Researcher: What is the target, and which binder does the design start from? The target is a DUF1488 domain-containing protein from Methylobacterium, and the chain shown may be only one domain of it.

Target sequence: MPLERYLDGGAHILPADDSLIRFAMTNGQRVIAVEVPVPVLRQQFGGGADLAPLELFARNQAVIEAAASQAYDRTETPNDLLDLGAEDFDTRPASAKL

The binder is an antibody Fv, a paired VH and VL.

Starting binder, heavy and light chains: VH: QVQLQHSGGGLEQPGGSLRISCAASGFILSDYGMSWVRQAPGKGLQWVSTISGDRGSTHYADSVRGRFTVSRDTSKNMVYLQMNSLRVEDTALYYCVKFRYHKDFWGQGTLVTVSS VL: DIQMTQSPATLSVSPGETVTLSCRASQSIGDYWAWYRHKAGQAPMILVSGVSNRASGAPARFSGSGYGTEFTLTITSLQSEDFAVYYCLQLYSSYWTFGQGTKVEVK

Predicted starting complex, target first:
């Protein structure tokens, strides 16, 4: 059930909103589109305003992909699309967050 | 749940100014782009402006560039459209929009009327 | 600027019919397009896109197709709420372009 990188991941900025990065992962049977806001990545990994979004992604790709795989395990993914938010980088148990 | 609530519409004269607002709830505004779309009476939808989630960069339709300014206050989860040098053709129902390809959210719109 | 041209301008049909609406971009926009339904008195609603297929919450009777310059929206078995204006939208660039709209009205 874990996701793994599909091809080279194909990370790119969505043209309609340059704050979103989309990339691809697979569970071996399906290709899942994953989207993550750049501001979430900046908050989680730093890099400041000067670091290009795709470079910020590339430097942290393995950690981002692990977060996506964990989110996939606990979330329905309608239309084979997975949205990552800040909470998907928060490892506290869900019951403790309340 | 995502909600977008408008305020600040009304009647102005040509050459006047007006600020309209959109209060966002149910998501972190600083993570996402927000857009303004308008519809003049009897006309189709027209994109007006976008403010990006990443570093707040702004984009404008040619018809409003130099007259309108989109901005946000992320501490209040608010998006604003400052409209200066208003023209009769700016009369429209103005929507704020959180766009995503798989699901977007629209406010119910606020009416701006520009007439002598 | 990228132009989006819809056809037909108006379509008169009966409930239960199947219709196809067309949109053409003045240049290739790949799969960065969307279709909207706009019912009077309501906010527009995204139905389908090239990037995500049918949008979350859009009824299954809506399907979209196209890549590059030509795009379609198909509505099977029209319901009463489907008599509305439909817009295509390009999202390839930093600006958005809506088509001029197609009005679907009851015959």
């Amino acid at each position: 059930m874990p996701l793994e990188r599909y091809l080279d991941g194909g990370a790119h900025i969505l043209p309609a909103d340059d704050s979103l990065i989309r990339f691809a992962m697979t569970n071996g049977q399906r290709v899942i589109a994953v989207e993550v806001p750049v501001p979430v990545l900046r908050q989680q990994f730093g890099g400041g305003a000067d670091l290009a979004p795709l470079e910020l992604f590339a430097r942290n790709q393995a950690v981002i992909e692990a977060a996506a795989s964990q989110a996939y395990d606990r979330t329905e993914t309608p239309n084979d699309l997975l949205d990552l938010g800040a909470e998907d980088f928060d490892t506290r148990p869900a019951s403790a967050k309340l | 749940q995502v909600q977008l609530q408008h305020s600040g519409g009304g009647l102005e004269q040509p050459g006047g100014s007006l600020r309209i607002s959109c209060a966002a709830s149910g998501f972190i505004l600083s993570d996402y782009g927000m857009s303004w779309v308008r519809q003049a009476p009897g006309k189709g939808l027209q994109w007006v402006s976008t403010i990006s989630g990443d570093r707040g960069s702004t984009h404008y339709a040619d018809s409003v560039r130099g007259r309108f300014t989109v901005s946000r206050d992320t501490s209040k989860n608010m998006v604003y459209l400052q409209m200066n040098s208003l023209r009769v053709e700016d009369t429209a129902l103005y929507y704020c929009v959180k766009f995503r390809y798989h699901k977007d959210f629209w406010g119910q719109g606020t009416l701006v009327t520009v007439s002598s | 600027d990228i132009q989006m041209t819809q056809s037909p301008a108006t379509l008169s049909v009966s409930p239960g019919e199947t219709v196809t609406l067309s949109c053409r971009a003045s240049q290739s926009i790949g799969d960065y397009w969307a279709w909207y339904r706009h019912k009077a008195g309501q906010a527009p609603m995204i139905l389908v896109s090239g990037v995500s297929n049918r949008a979350s919450g859009a009824p299954a009777r809506f399907s979209g197709s196209g890549y590059g310059t030509e795009f379609t929206l198909t509505i099977t078995s029209l319901q009463s709420e489907d008599f509305a204006v439909y817009y295509c939208l390009q999202l390839y660039s930093s600006y958005w372009t809506f088509g001029q709209g197609t009005k679907v009205e009851v015959k």

Modeller: Numbering runs sequentially along each chain as shown. H: marks the binder's heavy chain and L: its light chain; a residue without a prefix belongs to the target. Nothing here has been measured: the structures and every effect on binding are a model's predictions.

Researcher: What does the target's site look like?

Modeller: It is mixed. Loops contribute His12, Leu14, Pro15, Ala16, Asp17, Asp18 and Ser19, and further along Asn79 and Asp80. Strands add Leu20, Arg22, Glu35, Pro37, Leu81 and Asp83, while Val38, Pro39, Val40 and Arg42 lie in a helix. A binder therefore meets greasy patches, several acids and two arginines.

Researcher: The first round combines H:S30A + H:G33D + L:Y32L, two replacements in CDR-H1 and one in CDR-L1. What do the old residues do?

Modeller: H:Ser30 lies at the edge near Pro39, H:Gly33 makes slight contact with Asp17 and Ser19, and L:Tyr32 rests against Pro15. The trio is predicted to be strongly deleterious, so the starting design remains the incumbent. The model settles on no binding pose it trusts, leaving no new contacts to read. An acid at H:33 would sit near the acidic Asp17, a possible cause, but the three are not separated.

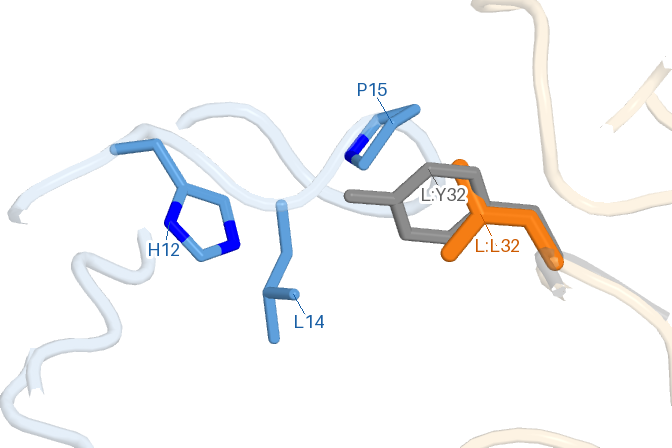
L:Y32L laid onto the earlier design's pose, near the target's His12, Leu14 and Pro15, with the old side chain gray, the new one orange and the target residues blue. Here and below, any dashes link polar atoms that lie close in one sampled model; the discussion ignores those that don't recur across predictions.

Researcher: Next, H:D31L + H:G33S, both in CDR-H1. What is there beforehand?

Modeller: H:Asp31 lies against Pro37 and Val40, and H:Gly33 has only its slight contact with Asp17 and Ser19. Predicted affinity is higher with the pair, which becomes the incumbent. H:Leu31 now touches Pro39 and Val40, while H:Ser33 hydrogen-bonds to Asp17 and Ser19. Serine's hydroxyl offers polar contacts that glycine has no side chain to make, which may help, though the pair doesn't show which replacement matters.

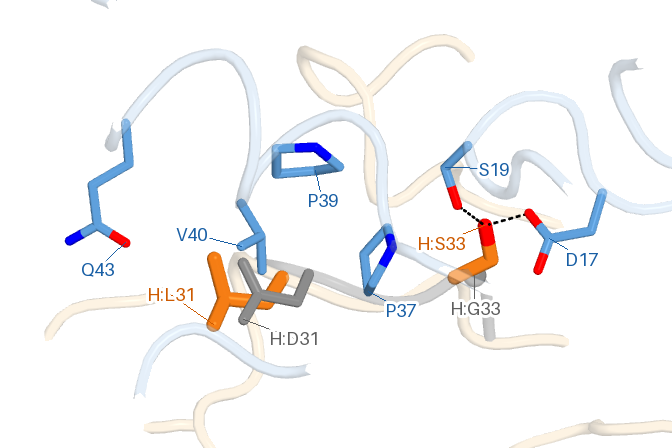
H:D31L and H:G33S beside the target's Asp17, Ser19, Pro37, Pro39 and Val40.

Researcher: Then H:Y101T, alone, in CDR-H3. What does the tyrosine touch?

Modeller: It rests against Leu14. With threonine the antibody is more likely to bind, by the model, and this version becomes the incumbent. H:Thr101 hydrogen-bonds to Glu35 and lies against Leu81. Its neighbors shift too: H:Arg100 gives up a salt bridge with Glu35 and contacts Asp83, while H:His102 trades a hydrogen bond to Asp83 for one to Asn79. The likely reason is that a smaller polar side chain suits this spot, near both an acid and a leucine.

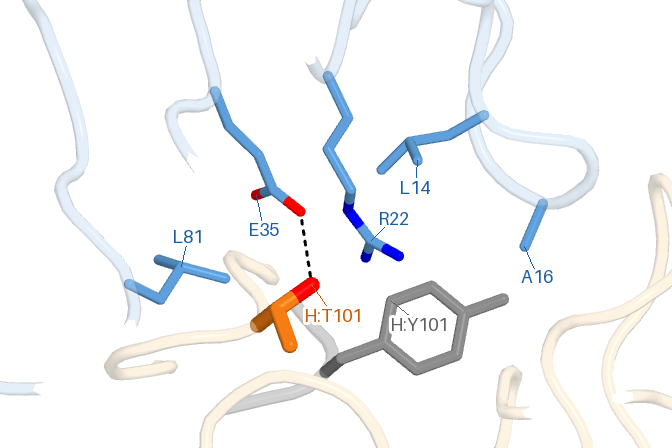
H:Y101T with the target's Leu14, Glu35 and Leu81.

Researcher: The following round joins H:D54E + L:S94F + L:W96Y, one in CDR-H2 and two in CDR-L3. What are the starting contacts?

Modeller: H:Asp54 forms a salt bridge with Arg42 and touches Ser19, Val38 and Pro39. L:Ser94 pairs with Pro15, backbone to backbone, and L:Trp96 grazes Ala16. Together the replacements are predicted to destabilize the complex severely; the incumbent stays. Yet H:Glu54 keeps the salt bridge, L:Phe94 covers Ala16, Asp17 and Asp18, and L:Tyr96 hydrogen-bonds to Ala16's backbone. Some contacts vanish elsewhere, including H:Thr101 against Leu81, but the contacts don't clearly explain so large a drop.

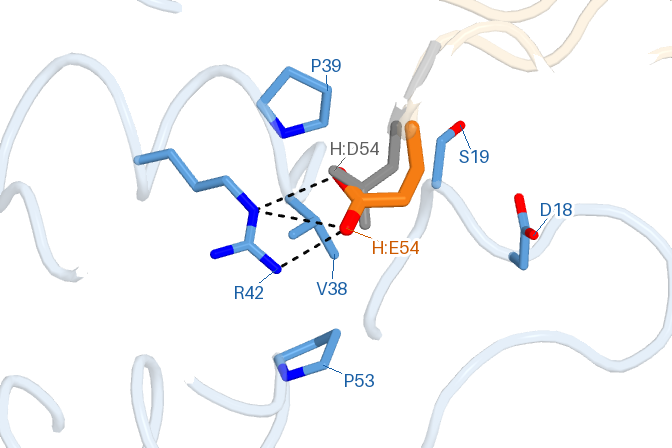
H:D54E near the target's Ser19, Val38, Pro39 and Arg42.

Researcher: Now H:L31D + H:R55T + H:H102N, one in each heavy-chain CDR. What do they replace?

Modeller: H:Leu31 touches Pro39 and Val40. H:Arg55 hydrogen-bonds to the backbone of Ala49 but sits near Arg42, which carries the same charge. H:His102 hydrogen-bonds to Asn79 and rests against Leu81 and Asp83. The trio is predicted to be beneficial and becomes the incumbent. H:Asp31 still meets Val40, H:Thr55 makes only slight contact with Asp18, and H:Asn102 keeps the bond to Asn79 while adding one to Leu81's backbone. Relief of the repulsion between arginines is a plausible gain, but no single replacement can claim the credit.

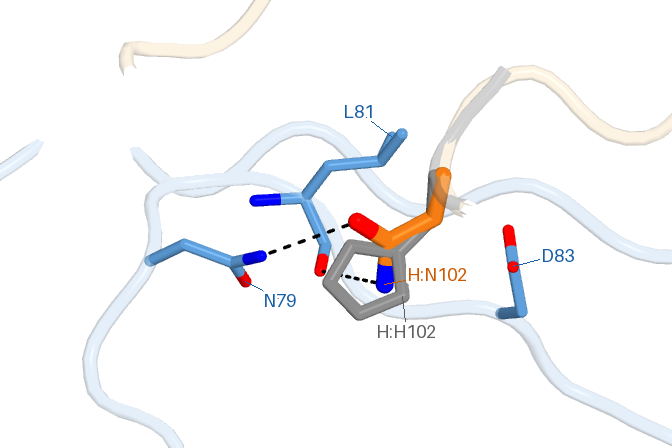
H:H102N with the target's Asn79, Leu81 and Asp83.

Researcher: H:K103R comes next, in CDR-H3. Does the lysine contact anything?

Modeller: Only marginally, near Asp83. The replacement is predicted to be neutral, and the incumbent stays. H:Arg103 has the same slight contact, and the positive charge is unchanged, so little difference would be expected.

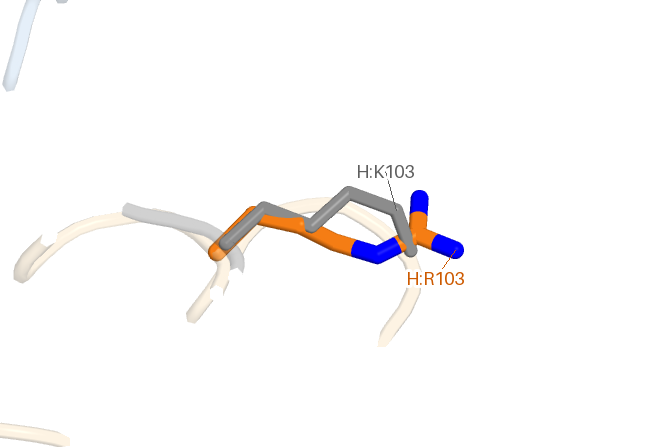
H:K103R, with no target residue close enough to be drawn.

Researcher: What about L:W96Y by itself, in CDR-L3?

Modeller: The tryptophan grazes Ala16. Predicted affinity is essentially unchanged, so the incumbent is kept. L:Tyr96 hydrogen-bonds to Ala16's backbone and lies against that residue. Meanwhile H:Arg100 loses hydrogen bonds to the backbones of Glu35 and Leu84, and L:Leu91 leaves Ala16. The local gain may be offset by those losses.

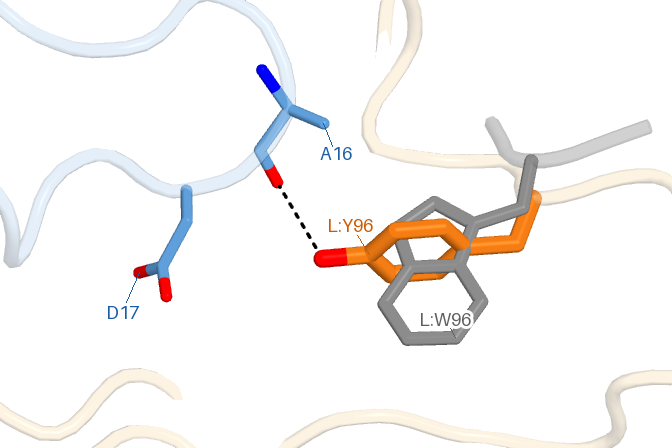
L:W96Y beside the target's Ala16 and Asp17.

Researcher: H:D54E returns, now with L:N53G from CDR-L2. What are the two old residues doing?

Modeller: H:Asp54 holds its salt bridge with Arg42 and touches Ser19, Val38 and Pro39; L:Asn53 has no lasting contact with the target. The model sees no real difference in binding, and the incumbent remains. H:Glu54 preserves all of the aspartate's contacts, and L:Gly53 still makes none. The retained negative charge opposite Arg42 probably accounts for the tolerance.

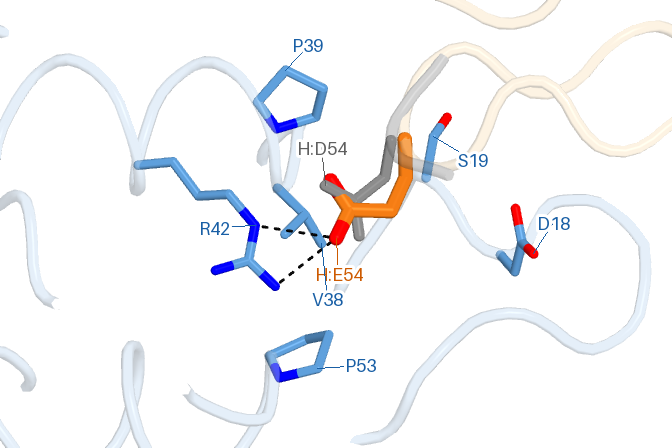
H:D54E, as paired with L:N53G, near the target's Ser19, Val38, Pro39 and Arg42.

Researcher: H:D104T is next, late in CDR-H3. Is the aspartate part of the interface?

Modeller: Not directly; it has no stable contact with the target. Its replacement is predicted to be neutral, leaving the incumbent in place. H:Thr104 stays out of contact too. Elsewhere, H:Phe99 gains Asp17 and Leu20, while H:Asn102 loses its hydrogen bonds to Asn79 and Leu81's backbone. Those shifts don't translate into a predicted change, and the contacts don't say why.

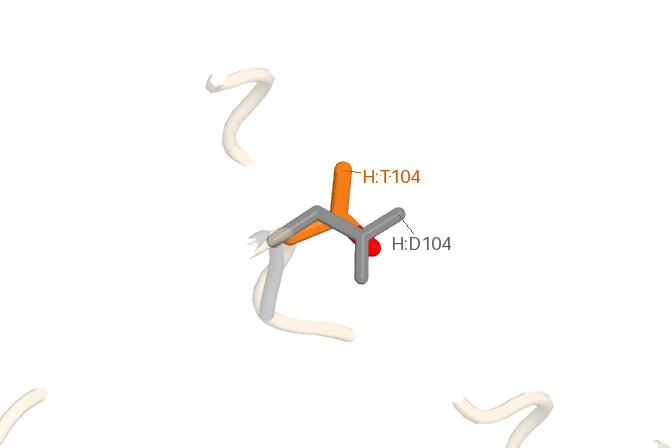
H:D104T, with no target residue close enough to be drawn.

Researcher: And L:S94F alone?

Modeller: L:Ser94 makes a backbone-to-backbone hydrogen bond with Pro15. By the model, the antibody is about as likely to bind with phenylalanine there, so the incumbent stays. L:Phe94 lies over Ala16, Asp17 and Asp18, and the bond to Pro15 is gone. Broader contact from the larger ring may make up for it.

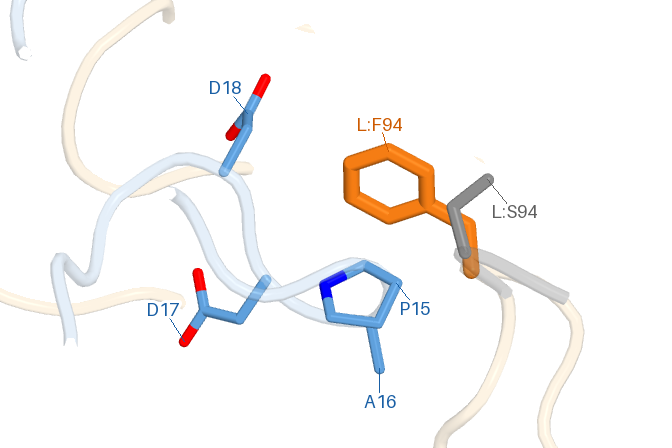
L:S94F with the target's Pro15, Ala16, Asp17 and Asp18.

Researcher: H:S52V changes CDR-H2. What does the serine contribute?

Modeller: A hydrogen bond to Asp18. Predicted affinity is far lower after this lone replacement, and the incumbent holds. H:Val52 still touches Asp18 and Ser19, so contact itself isn't lost. The probable problem is polarity: valine cannot hydrogen-bond through its side chain, leaving a greasy group against an acid.

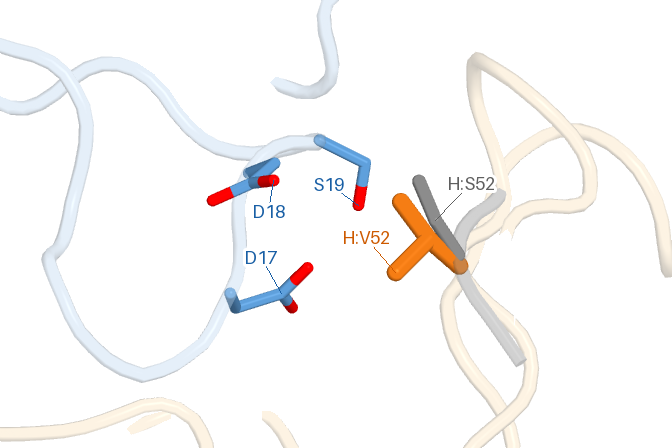
H:S52V near the target's Asp17, Asp18 and Ser19.

Researcher: On the light chain, L:S52A alters CDR-L2. What is the serine's role?

Modeller: It has a slight contact with Leu81. The replacement is predicted to make no meaningful difference; the incumbent is unchanged. L:Ala52 rests more firmly against Leu81. Both side chains are small, which likely explains why either is accepted.

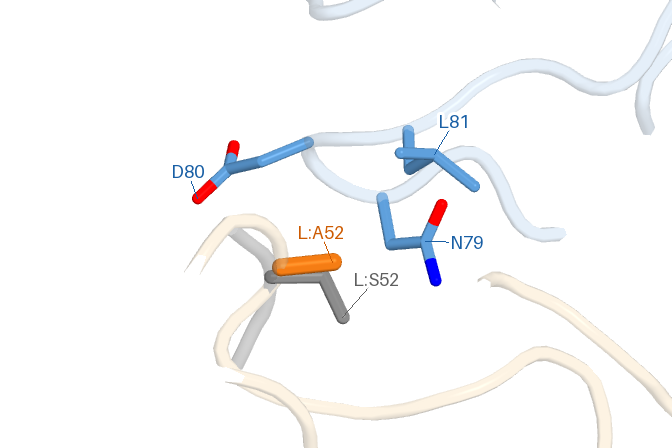
L:S52A beside the target's Asn79, Asp80 and Leu81.

Researcher: L:Y92F removes one hydroxyl in CDR-L3. Where does that tyrosine sit?

Modeller: At the margin, brushing Pro15. The model rates the change neutral, so the incumbent carries on. L:Phe92 brushes Pro15 in the same way, though L:Ser94 loses its backbone bond to that proline. The aromatic ring is retained, and the tyrosine's hydroxyl had no listed bond to the target to lose.

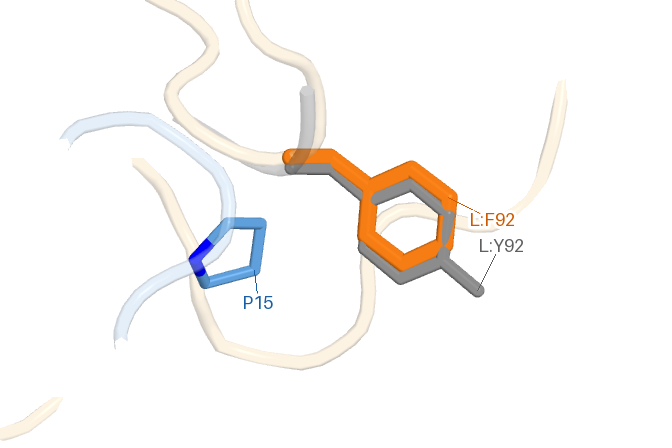
L:Y92F near the target's Pro15.

Researcher: Then H:Y32R + L:L91F, in CDR-H1 and CDR-L3. What do those positions hold?

Modeller: H:Tyr32 rests against Pro37, and L:Leu91 against Ala16. The pair is predicted to be strongly deleterious, and the incumbent stays. H:Arg32 has only loose contact around Pro37 and Asp83, whereas L:Phe91 still covers Ala16. H:Arg100 also loses its hydrogen bonds to the backbones of Glu35 and Leu84. Losing the aromatic contact with Pro37 is a reasonable suspect, but the two replacements aren't tested apart.

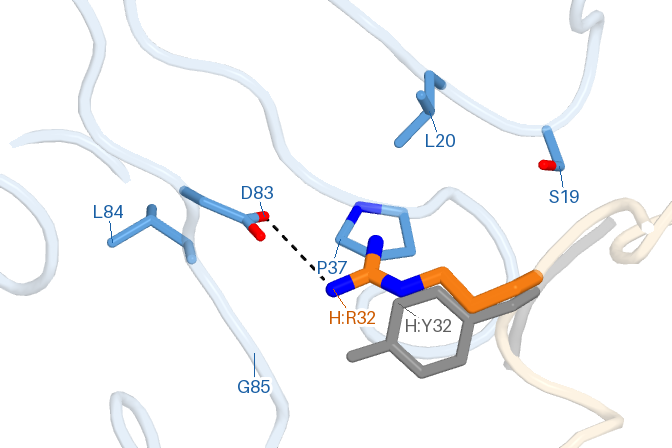
H:Y32R with the target's Leu20, Pro37, Asp83 and Leu84.

Researcher: The next round is H:D31I + H:S52K + L:S94T. What stands to change?

Modeller: H:Asp31 touches Val40, H:Ser52 hydrogen-bonds to Asp18, and L:Ser94 has its backbone bond with Pro15. The combination is much less likely to bind, by the model; the incumbent is retained. No trustworthy pose emerges, so the new contacts are unknown. Because H:S52V alone also fares far worse, loss of the small serine at H:52 is a natural suspect, though not an isolated one.

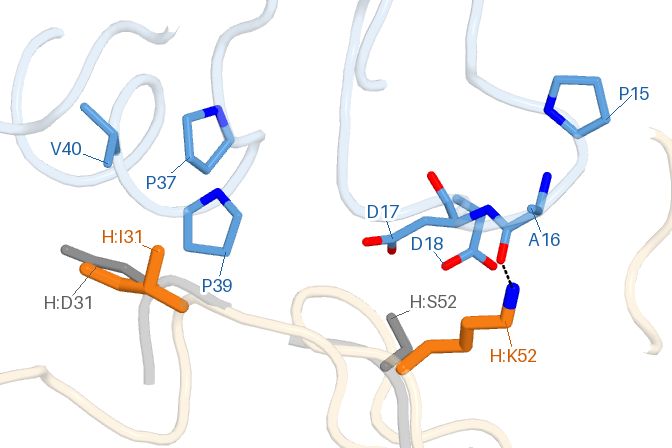
H:D31I and H:S52K near the target's Asp17, Asp18, Pro39 and Val40.

Researcher: H:R100M + H:T101E + L:Y32V reaches into CDR-H3 and CDR-L1. What do the old side chains provide?

Modeller: H:Arg100 forms a salt bridge with Asp83, hydrogen-bonds to the backbones of Glu35 and Leu84, and touches Leu20 and Pro37. H:Thr101 hydrogen-bonds to Glu35 and meets Leu81; L:Tyr32 hydrogen-bonds to His12 and rests against Pro15. The trio is predicted to destabilize the complex severely, so the incumbent stays. Again there is no reliable pose. Swapping a positive charge for neutral methionine, and adding an acid near Glu35, both look unfavorable, but their shares can't be divided.

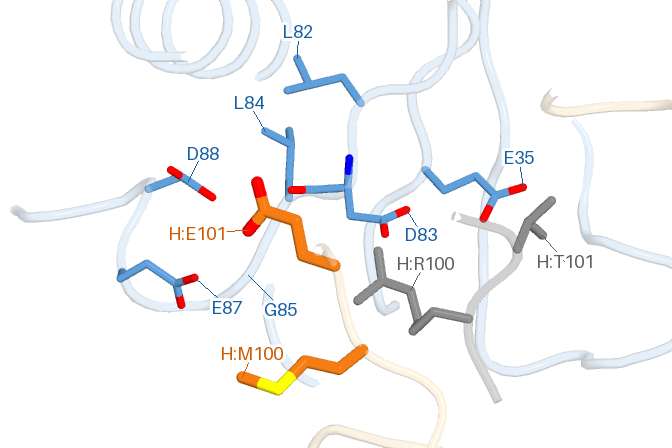
H:R100M and H:T101E laid onto the earlier design's pose, near the target's Glu35, Asp83 and Leu84.

Researcher: And H:D54E + L:Y32L + L:S94D?

Modeller: The old residues supply the salt bridge to Arg42, the hydrogen bond to His12 with contact on Pro15, and the backbone bond to Pro15, respectively. Predicted affinity is lower, and the incumbent is kept. H:Glu54 retains the salt bridge but leaves Pro39; L:Leu32 keeps Pro15 without the bond to His12; L:Asp94 only skims Pro15 and Ala16. Leucine's inability to hydrogen-bond through its side chain may contribute, but the blame remains shared.

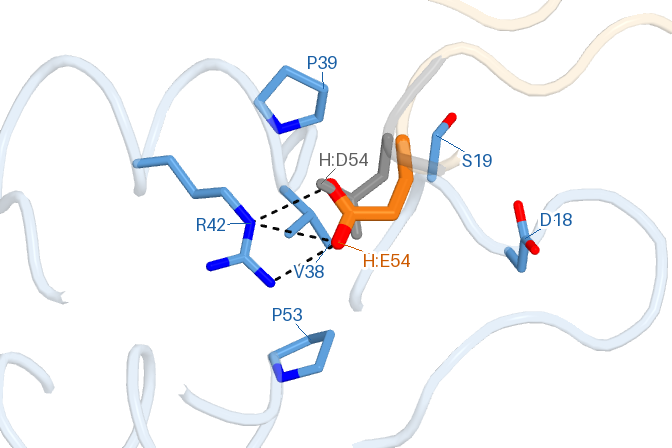
H:D54E, from the round with L:Y32L and L:S94D, near the target's Ser19, Val38, Pro39 and Arg42.

Researcher: Which design finishes as the best?

Modeller: The one formed by H:L31D + H:R55T + H:H102N. Relative to the start it carries H:G33S, H:R55T, H:Y101T and H:H102N, with H:31 back to aspartate. Its predicted affinity is far higher than the starting design's.

Final binder, heavy and light chains: VH: QVQLQHSGGGLEQPGGSLRISCAASGFILSDYSMSWVRQAPGKGLQWVSTISGDTGSTHYADSVRGRFTVSRDTSKNMVYLQMNSLRVEDTALYYCVKFRTNKDFWGQGTLVTVSS VL: DIQMTQSPATLSVSPGETVTLSCRASQSIGDYWAWYRHKAGQAPMILVSGVSNRASGAPARFSGSGYGTEFTLTITSLQSEDFAVYYCLQLYSSYWTFGQGTKVEVK

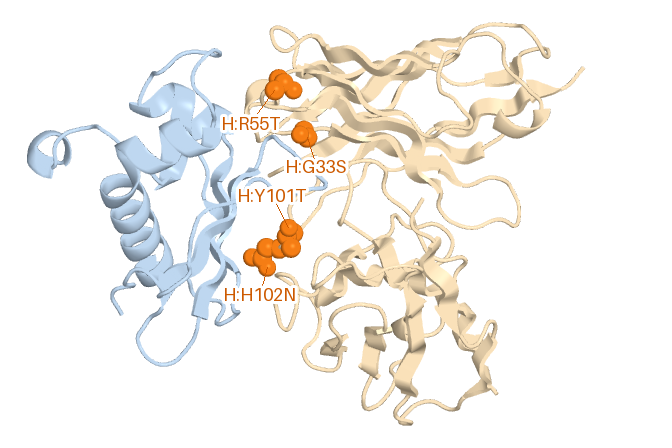
The whole final complex, with the target pale blue, the binder pale orange and the side chains that differ from the start shown as orange spheres.

Researcher: What, then, does this target want from a binder?

Modeller: The predictions favor a heavy chain that matches the site's charges and polar groups. The clearest single-replacement evidence is for a serine at H:52, facing Asp18, and a threonine rather than tyrosine at H:101, between Glu35 and Leu81. An acid at H:54 pairs with Arg42; glutamate is tolerated alongside L:N53G, but also appears in two losing combinations.

Other preferences are less certain because replacements came together. They include serine at H:33 for Asp17 and Ser19, an aromatic at H:32 for Pro37, arginine at H:100 for Asp83, and asparagine at H:102 for Asn79 and Leu81. On the light chain, tyrosine at L:32 serves His12 and Pro15; leucine and valine there appear only in losing groups.

Researcher: And what is best avoided?

Modeller: The predictions speak against valine at H:52. They also give reason for caution about lysine there, acids at H:33 or H:101 near the target's own acids, and arginine at H:55 near Arg42. H:103, H:104, L:52, L:92 and L:96 each tolerate the one replacement tried alone, as does L:94 with phenylalanine. Tolerance alone doesn't guarantee tolerance together: H:D54E + L:S94F + L:W96Y fares far worse in an earlier incumbent, although its parts look neutral in later rounds.